The target was Sui m 13, an allergen, and the sequence used may represent just one domain of it. The site of interest combined a largely hydrophobic helical stretch with neighboring loops and strands. The binder was a nanobody of 121 residues, whose three variable loops are called CDR1, CDR2 and CDR3.

Target sequence: MAQFEGKYKHDRDENFEAFLEKIGTNFVMRKMASKAKPSIEVKIEGDTWTVQVVAAVKTVTMKFKLGEETEIDTQDGKIKVIFGLEGNKLTQRPADTQNSKAVLVEREFTGEGINQKMTHLSSGAVGMRCFVRA

Starting nanobody: QVQLQESGGGVVGPGGSLRLACAFSGRTFDINLMAWFRQTPGEERDFVAAILWDGKITSYGDFVEGRFTITRDNAKNTVNLQMNFLKPEDTADYYCAAGDMWFWKARIDYWGQGTQVTVSS

Residues were numbered sequentially along each chain, not by an antibody scheme. Nothing was measured in a lab: every structure and every outcome came from computation. Each candidate was built on the best design so far, the baseline, and compared with it.

The first candidate combined L52W in CDR2 with F103I in CDR3. The starting nanobody could not be placed reliably on the target, so none of its residues had known partners. Once these mutations were introduced, it became a weaker binder in the prediction. One side chain had grown and the other had lost its ring, but the placement stayed uncertain and offered no explanation.

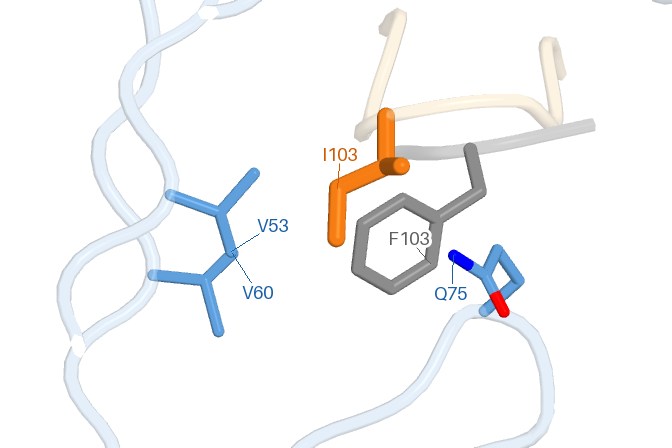
F103I with target Val53, Val60 and Gln75; in the close-ups, the old side chain is gray, the new one orange and the target's residues blue. Dashes in these pictures mark polar contacts in a single prediction; a bond that most other predictions lack is treated as absent in the text.

Next, N32E put a negative charge in CDR1, and L52F put an aromatic ring in CDR2. Scored against the target, this variant showed a loss in predicted affinity. Both aromatic replacements for binder Leu52 had now fared poorly, though neither was tested alone.

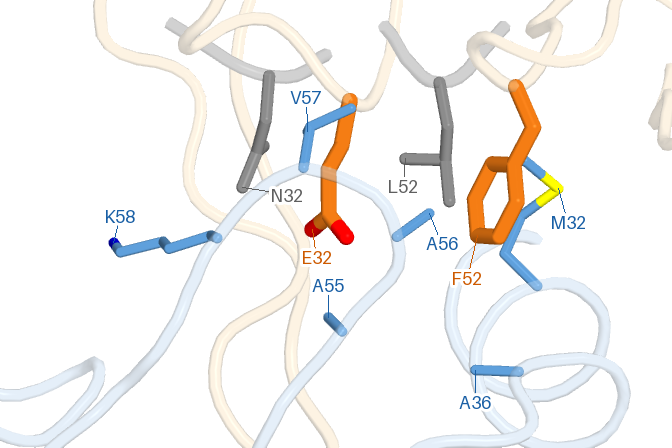
N32E and L52F with target Met32, Ala56, Val57 and Lys58.

L33F in CDR1 and S59I in CDR2 both added hydrophobic bulk. With them, the modelled binder appeared to hold the target about as tightly as before. It still had no dependable orientation, and the baseline was kept.

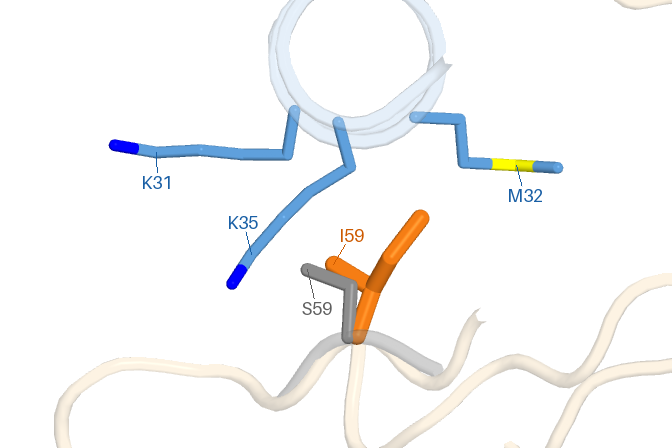
S59I with target Lys31, Met32 and Lys35, the old binder laid onto the new pose.

I57V shortened a CDR2 side chain, while K105Y exchanged a CDR3 charge for an aromatic ring. Once both were in, the nanobody was predicted to be a weaker binder. There were no trustworthy contacts to say why.

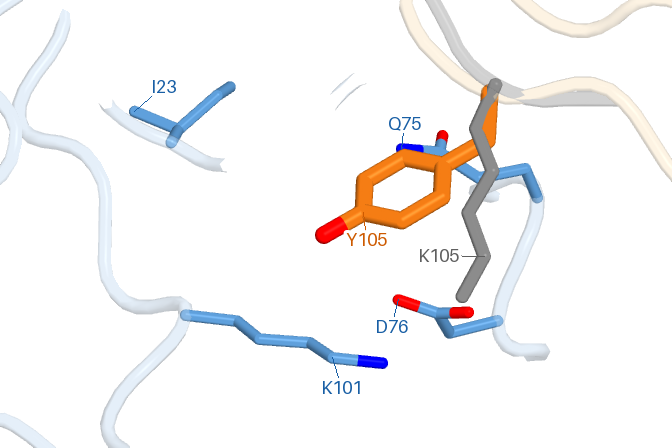
K105Y with target Ile23, Gln75 and Asp76.

Another candidate made binder position 57 polar, through I57Q, and reduced a large CDR3 ring to an aliphatic side chain, through W104L. Its assessment against the target gave a loss in computed affinity, with the binding mode still unresolved.

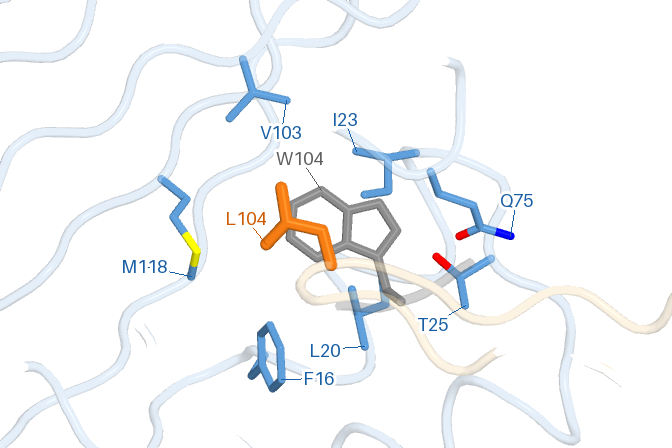
W104L with target Phe16, Leu20, Ile23 and Gln75.

L33P was paired with S59K, which added a positive charge. With this pair, the binder was expected to bind less tightly. Proline restricts the backbone and may have distorted CDR1, but that was an inference from general chemistry alone.

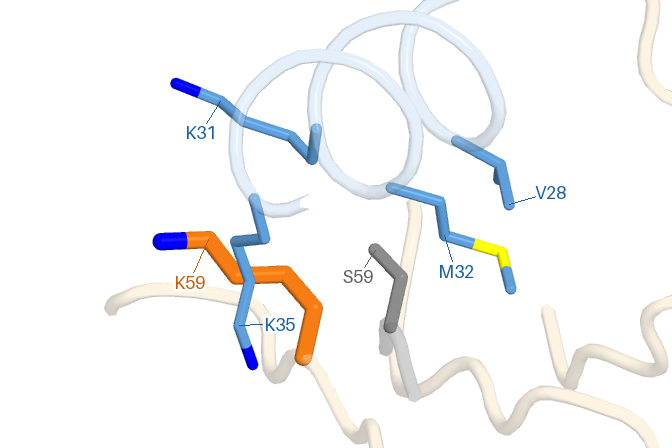
S59K with target Val28, Lys31, Met32 and Lys35.

T58Y in CDR2 and A106W in CDR3 replaced small side chains with large aromatics. Their introduction produced a weaker binder by prediction. The extra surface did not settle the nanobody onto any definite site.

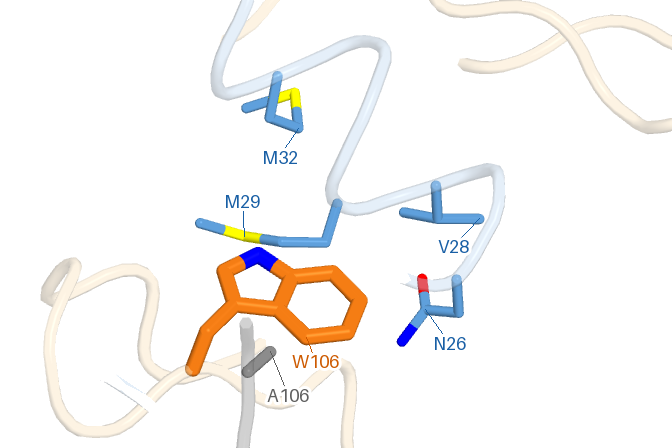
A106W with target Asn26, Val28, Met29 and Met32.

N32R added a positive charge to CDR1 as K105L removed one from CDR3. Scored against the target, the variant lost predicted affinity, again without a clear structural cause. The starting sequence remained the baseline.

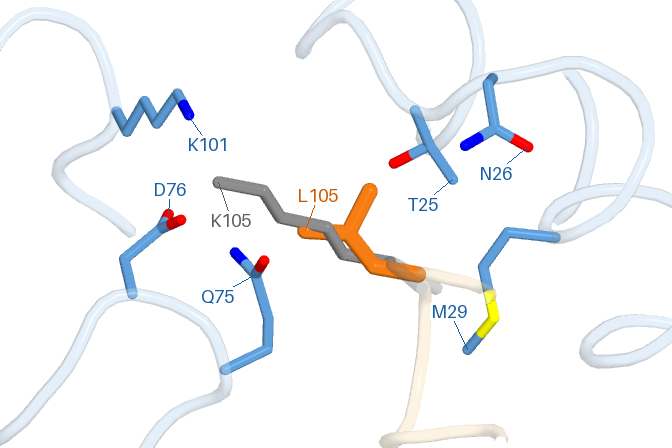
K105L with target Thr25, Asn26, Gln75 and Asp76.

W104R and I108F changed two hydrophobic CDR3 residues, neither with established partners. With these mutations, the modelled binder appeared to bind far more tightly, and it became the baseline.

The complex now had a credible arrangement. Binder Arg104 lay against target Ile23, Gly24, Thr25 and Asp76, formed a salt bridge with that aspartate, and made a hydrogen bond from its own backbone to that of target Gln75. Binder Phe108 rested on target Val28. Arginine probably suited this spot because its long stem could lie along the end of the helix while its charged tip met an acidic loop. Phenylalanine supplied a hydrophobic contact as well, and this candidate could not separate the two contributions.

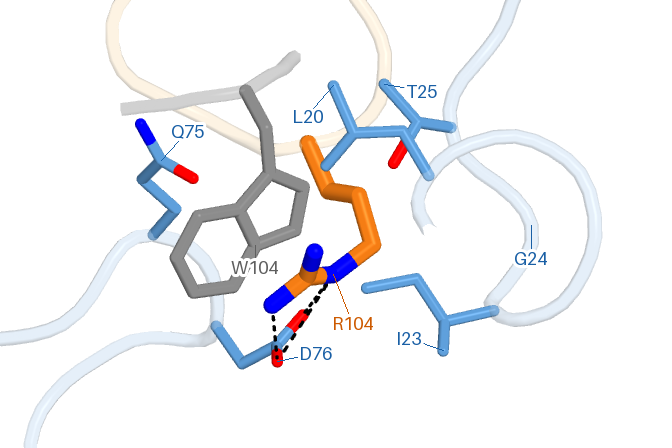
W104R with target Ile23, Gly24, Thr25, Gln75 and Asp76, the old binder laid onto the new pose.

L33T and S59V followed. Binder Leu33 had touched target Met32, while binder Ser59 had leaned on target Lys31 and Met32 and hydrogen-bonded to the lysine's backbone. Once the pair was introduced, the nanobody became a tighter binder in the prediction, and both mutations were carried forward.

Binder Thr33 and Val59 kept the same packing partners, although valine gave up the hydrogen bond. Elsewhere, binder Arg104 gained a backbone hydrogen bond with target Asn26, while binder Ala50 and Met101 eased away from target Met32 and Val57, respectively. Valine plausibly matched the methionine and the lysine's hydrocarbon stem better than serine did. Hydrophobicity here was no guarantee, however, since S59I with L33F had made no clear difference to the starting design.

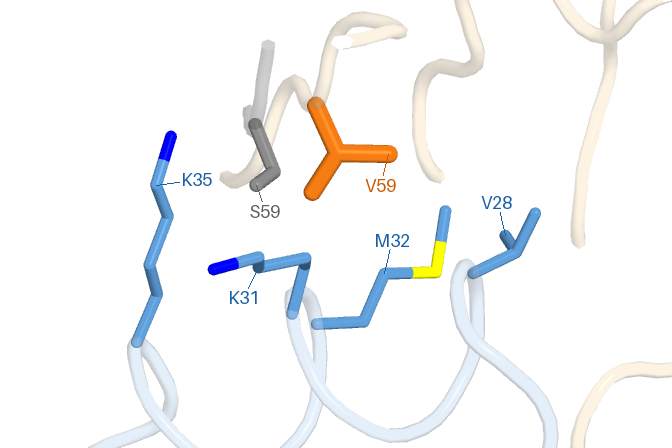
S59V with target Val28, Lys31, Met32 and Lys35.

F103P and A106V altered CDR3 on either side of the arginine. Binder Phe103 had only grazed target Asn26 and Gln75, and binder Ala106 had sat against that same asparagine. The variant, scored against the target, showed a loss in computed affinity.

Binder Pro103 just brushed target Gln75, and Val106 scarcely reached target Asn26. Although binder Val59 picked up target Lys35, Trp102 lost target Val57, and Arg104 lost both its backbone pairing with target Asn26 and its packing against Asp76. A stiffer, more crowded loop may have displaced the neighbors of the mutated residues.

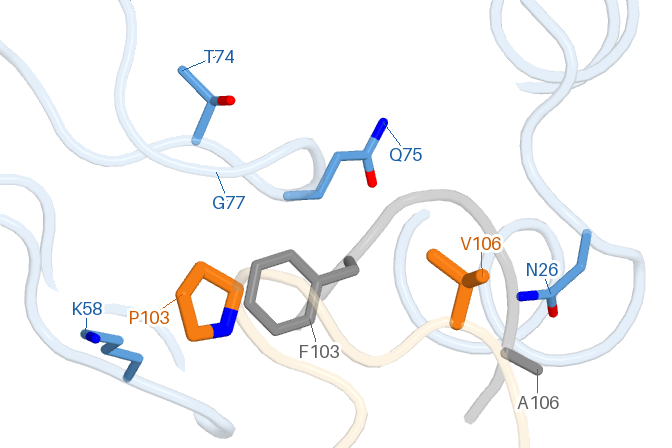
F103P and A106V with target Asn26, Thr74 and Gln75, the old binder laid onto the new pose.

The next mutations were W102Y and R104F. Binder Trp102 had nestled among target Val57, Lys58, Val60, Thr74 and Gln75, with a hydrogen bond to the Thr74 backbone. Binder Arg104 had held its salt bridge to target Asp76 and hydrogen bonds to Thr25, Asn26 and Gln75. With both replaced, the binder was predicted to bind far less tightly.

Binder Tyr102 retained only target Lys58, Phe104 met target Phe16 and Gln75, and Leu52 came off target Ala56. Tyrosine's single ring probably could not span the surface that tryptophan had covered, and phenylalanine had no charge to offer the aspartate.

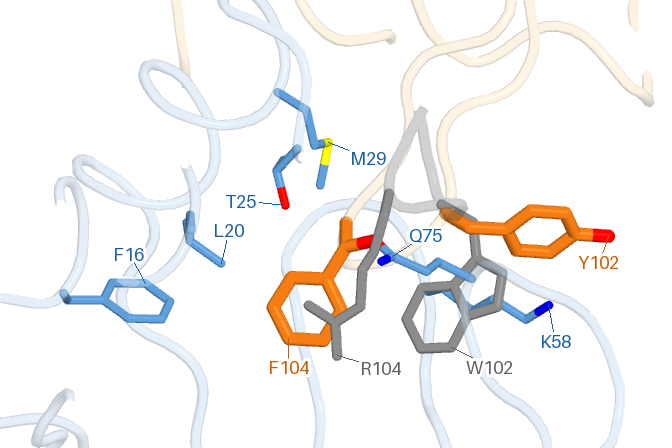
R104F and W102Y with target Phe16, Lys58 and Gln75, the old binder laid onto the new pose.

N32I and W102Q changed two binder residues that shared a partner, target Val57, with the tryptophan also reaching across to target Thr74 and Gln75. Once they were introduced, the nanobody became a far weaker binder by computation. It could no longer be positioned with confidence. Glutamine can donate a hydrogen bond as tryptophan does, but it lacks the broad flat face, whose removal was a likely contributor.

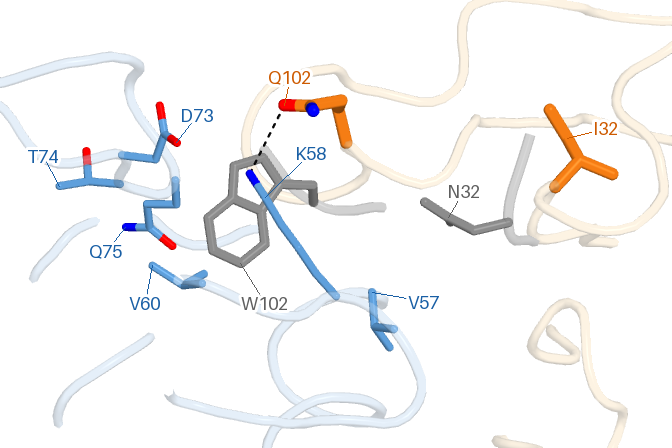
W102Q and N32I with target Val57, Lys58, Val60, Thr74 and Gln75.

N32F came with M101R in CDR3. Binder Asn32 had rested on target Val57, and binder Met101 on target Val28. Evaluated against the target, this variant showed a large loss in predicted affinity.

Binder Phe32 found no consistent partner, and Arg101 only skimmed target Val57. Binder Trp102 lost its hold on target Val60 and Thr74, hydrogen bond included, while Arg104 ended up near the like charge of target Lys58. New contacts from binder Val59 to target Lys35 and from binder Phe103 to target Met29 evidently did not compensate. Putting a charge where methionine had faced a hydrophobic helix may have pushed CDR3 out of register.

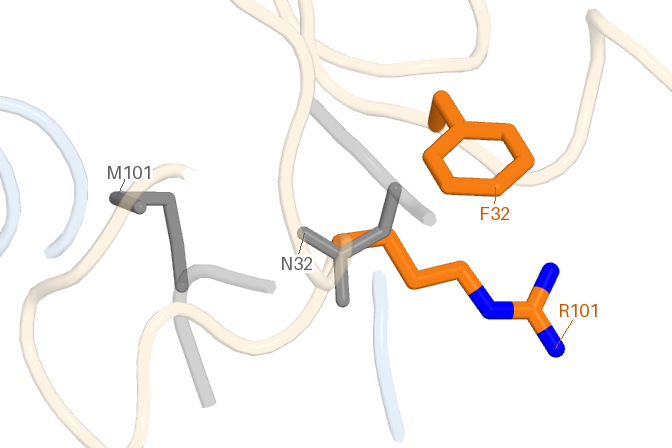
M101R and N32F, the old binder laid onto the new pose, with no target residue near enough to draw.

A50Q and T58I both fell in CDR2. Binder Ala50 had lightly touched target Val28 and Met32, and binder Thr58 had made a backbone hydrogen bond with target Lys35. With these mutations, the modelled binder appeared to bind far less tightly, and its placement became unreliable. A long polar glutamine might have crowded the hydrophobic helix face, but no dependable contacts remained to check that idea.

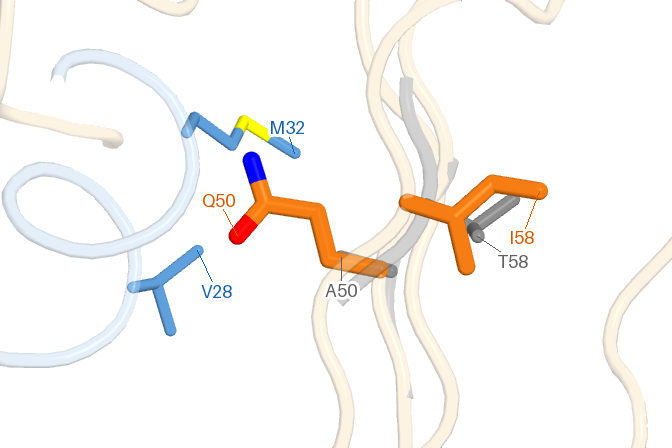
A50Q and T58I with target Val28 and Met32, the variant laid onto the earlier design's pose.

D54N in CDR2 and K105N in CDR3 each replaced a charge with a neutral amide. Binder Asp54 had no lasting contact, and binder Lys105 had merely brushed target Asn26. Once both were introduced, the nanobody was predicted to be a tighter binder, and it became the baseline.

Binder Asn54 made only glancing contact with target Ala56, and Asn105 had no regular partner. The clearer gains lay elsewhere: binder Val59 reached target Lys35, while target Gln75 acquired a backbone hydrogen bond with binder Trp102 and packing from binder Phe103. The benefit was therefore probably indirect, with neutral residues at the rim letting their neighbors settle closer.

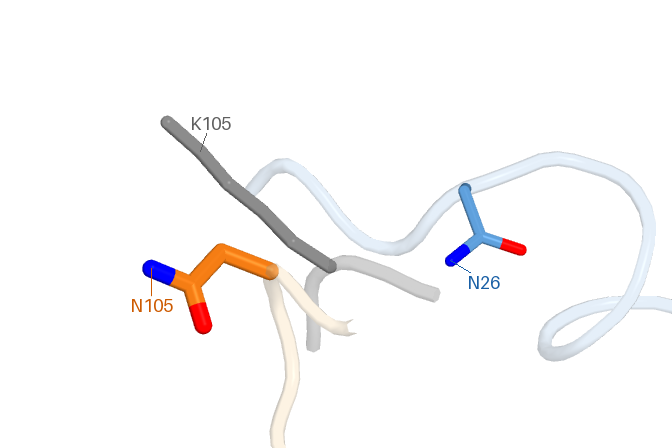
K105N with target Asn26.

R104F was also tried with A106L. Binder Arg104 had been bridging target Ile23, Gly24 and Thr25 on one side and Gln75 and Asp76 on the other, while binder Ala106 had a backbone hydrogen bond with target Asn26. Scored against the target, the variant showed a large loss in computed affinity.

Binder Phe104 turned to target Phe16 and Leu20, and Leu106 to target Val28 and Met29. Other contacts appeared, including a salt bridge from binder Asp100 to target Lys58, but binder Trp102 lost target Val57, Val60 and its hydrogen bond with Gln75. Both candidates containing R104F had fallen steeply, suggesting that hydrophobic packing could not replace the arginine's polar network, although each carried a second mutation.

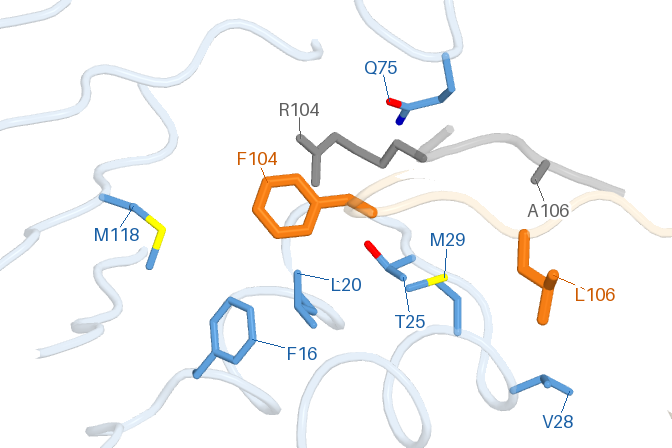
R104F and A106L with target Phe16, Leu20, Val28 and Met29, the old binder laid onto the new pose.

The best design overall carried L33T, D54N, S59V, W104R, K105N and I108F. It was predicted to bind far better than the start, through a confidently modelled interface.

Final nanobody: QVQLQESGGGVVGPGGSLRLACAFSGRTFDINTMAWFRQTPGEERDFVAAILWNGKITVYGDFVEGRFTITRDNAKNTVNLQMNFLKPEDTADYYCAAGDMWFRNARFDYWGQGTQVTVSS

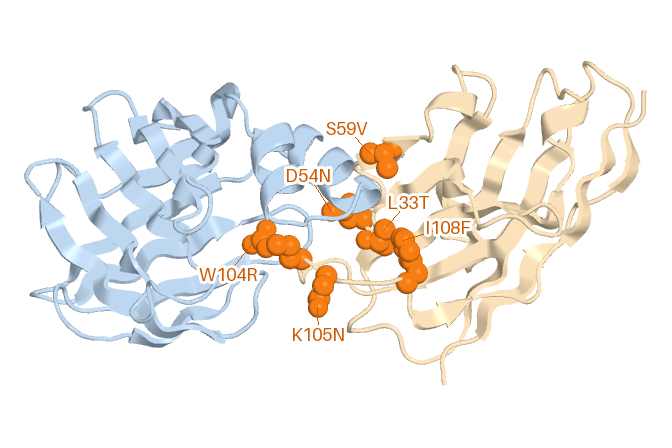
The whole final complex, with the target pale blue, the binder pale orange and the side chains that differ from the start as orange spheres.

Taken together, the predictions favored a binder anchored by two CDR3 side chains. One was a tryptophan at 102, broad enough to cover target Val57, Lys58, Val60, Thr74 and Gln75. The other was an arginine at 104, able to hydrogen-bond to target Thr25 and pair with Asp76. Around them, the target's helical face suited mostly nonpolar partners: binder Phe108 and framework Phe47 on target Val28, binder Met101 on target Met29, and binder Thr33, Leu52, Ile57 and Val59 around target Met32. Binder Thr58 and Ala106 added backbone hydrogen bonds, and neutral amides were favored at the peripheral positions 54 and 105.

The predictions disfavored candidates that shrank binder Trp102, replaced Arg104 with a hydrophobic ring, enlarged Ala50 or Ala106, put a charge at 101, substituted Asn32, or placed proline at 33 or 103. Because mutations always came in pairs, each of these preferences remained an inference, best supported where outcomes and contacts agreed, as they did at positions 102 and 104.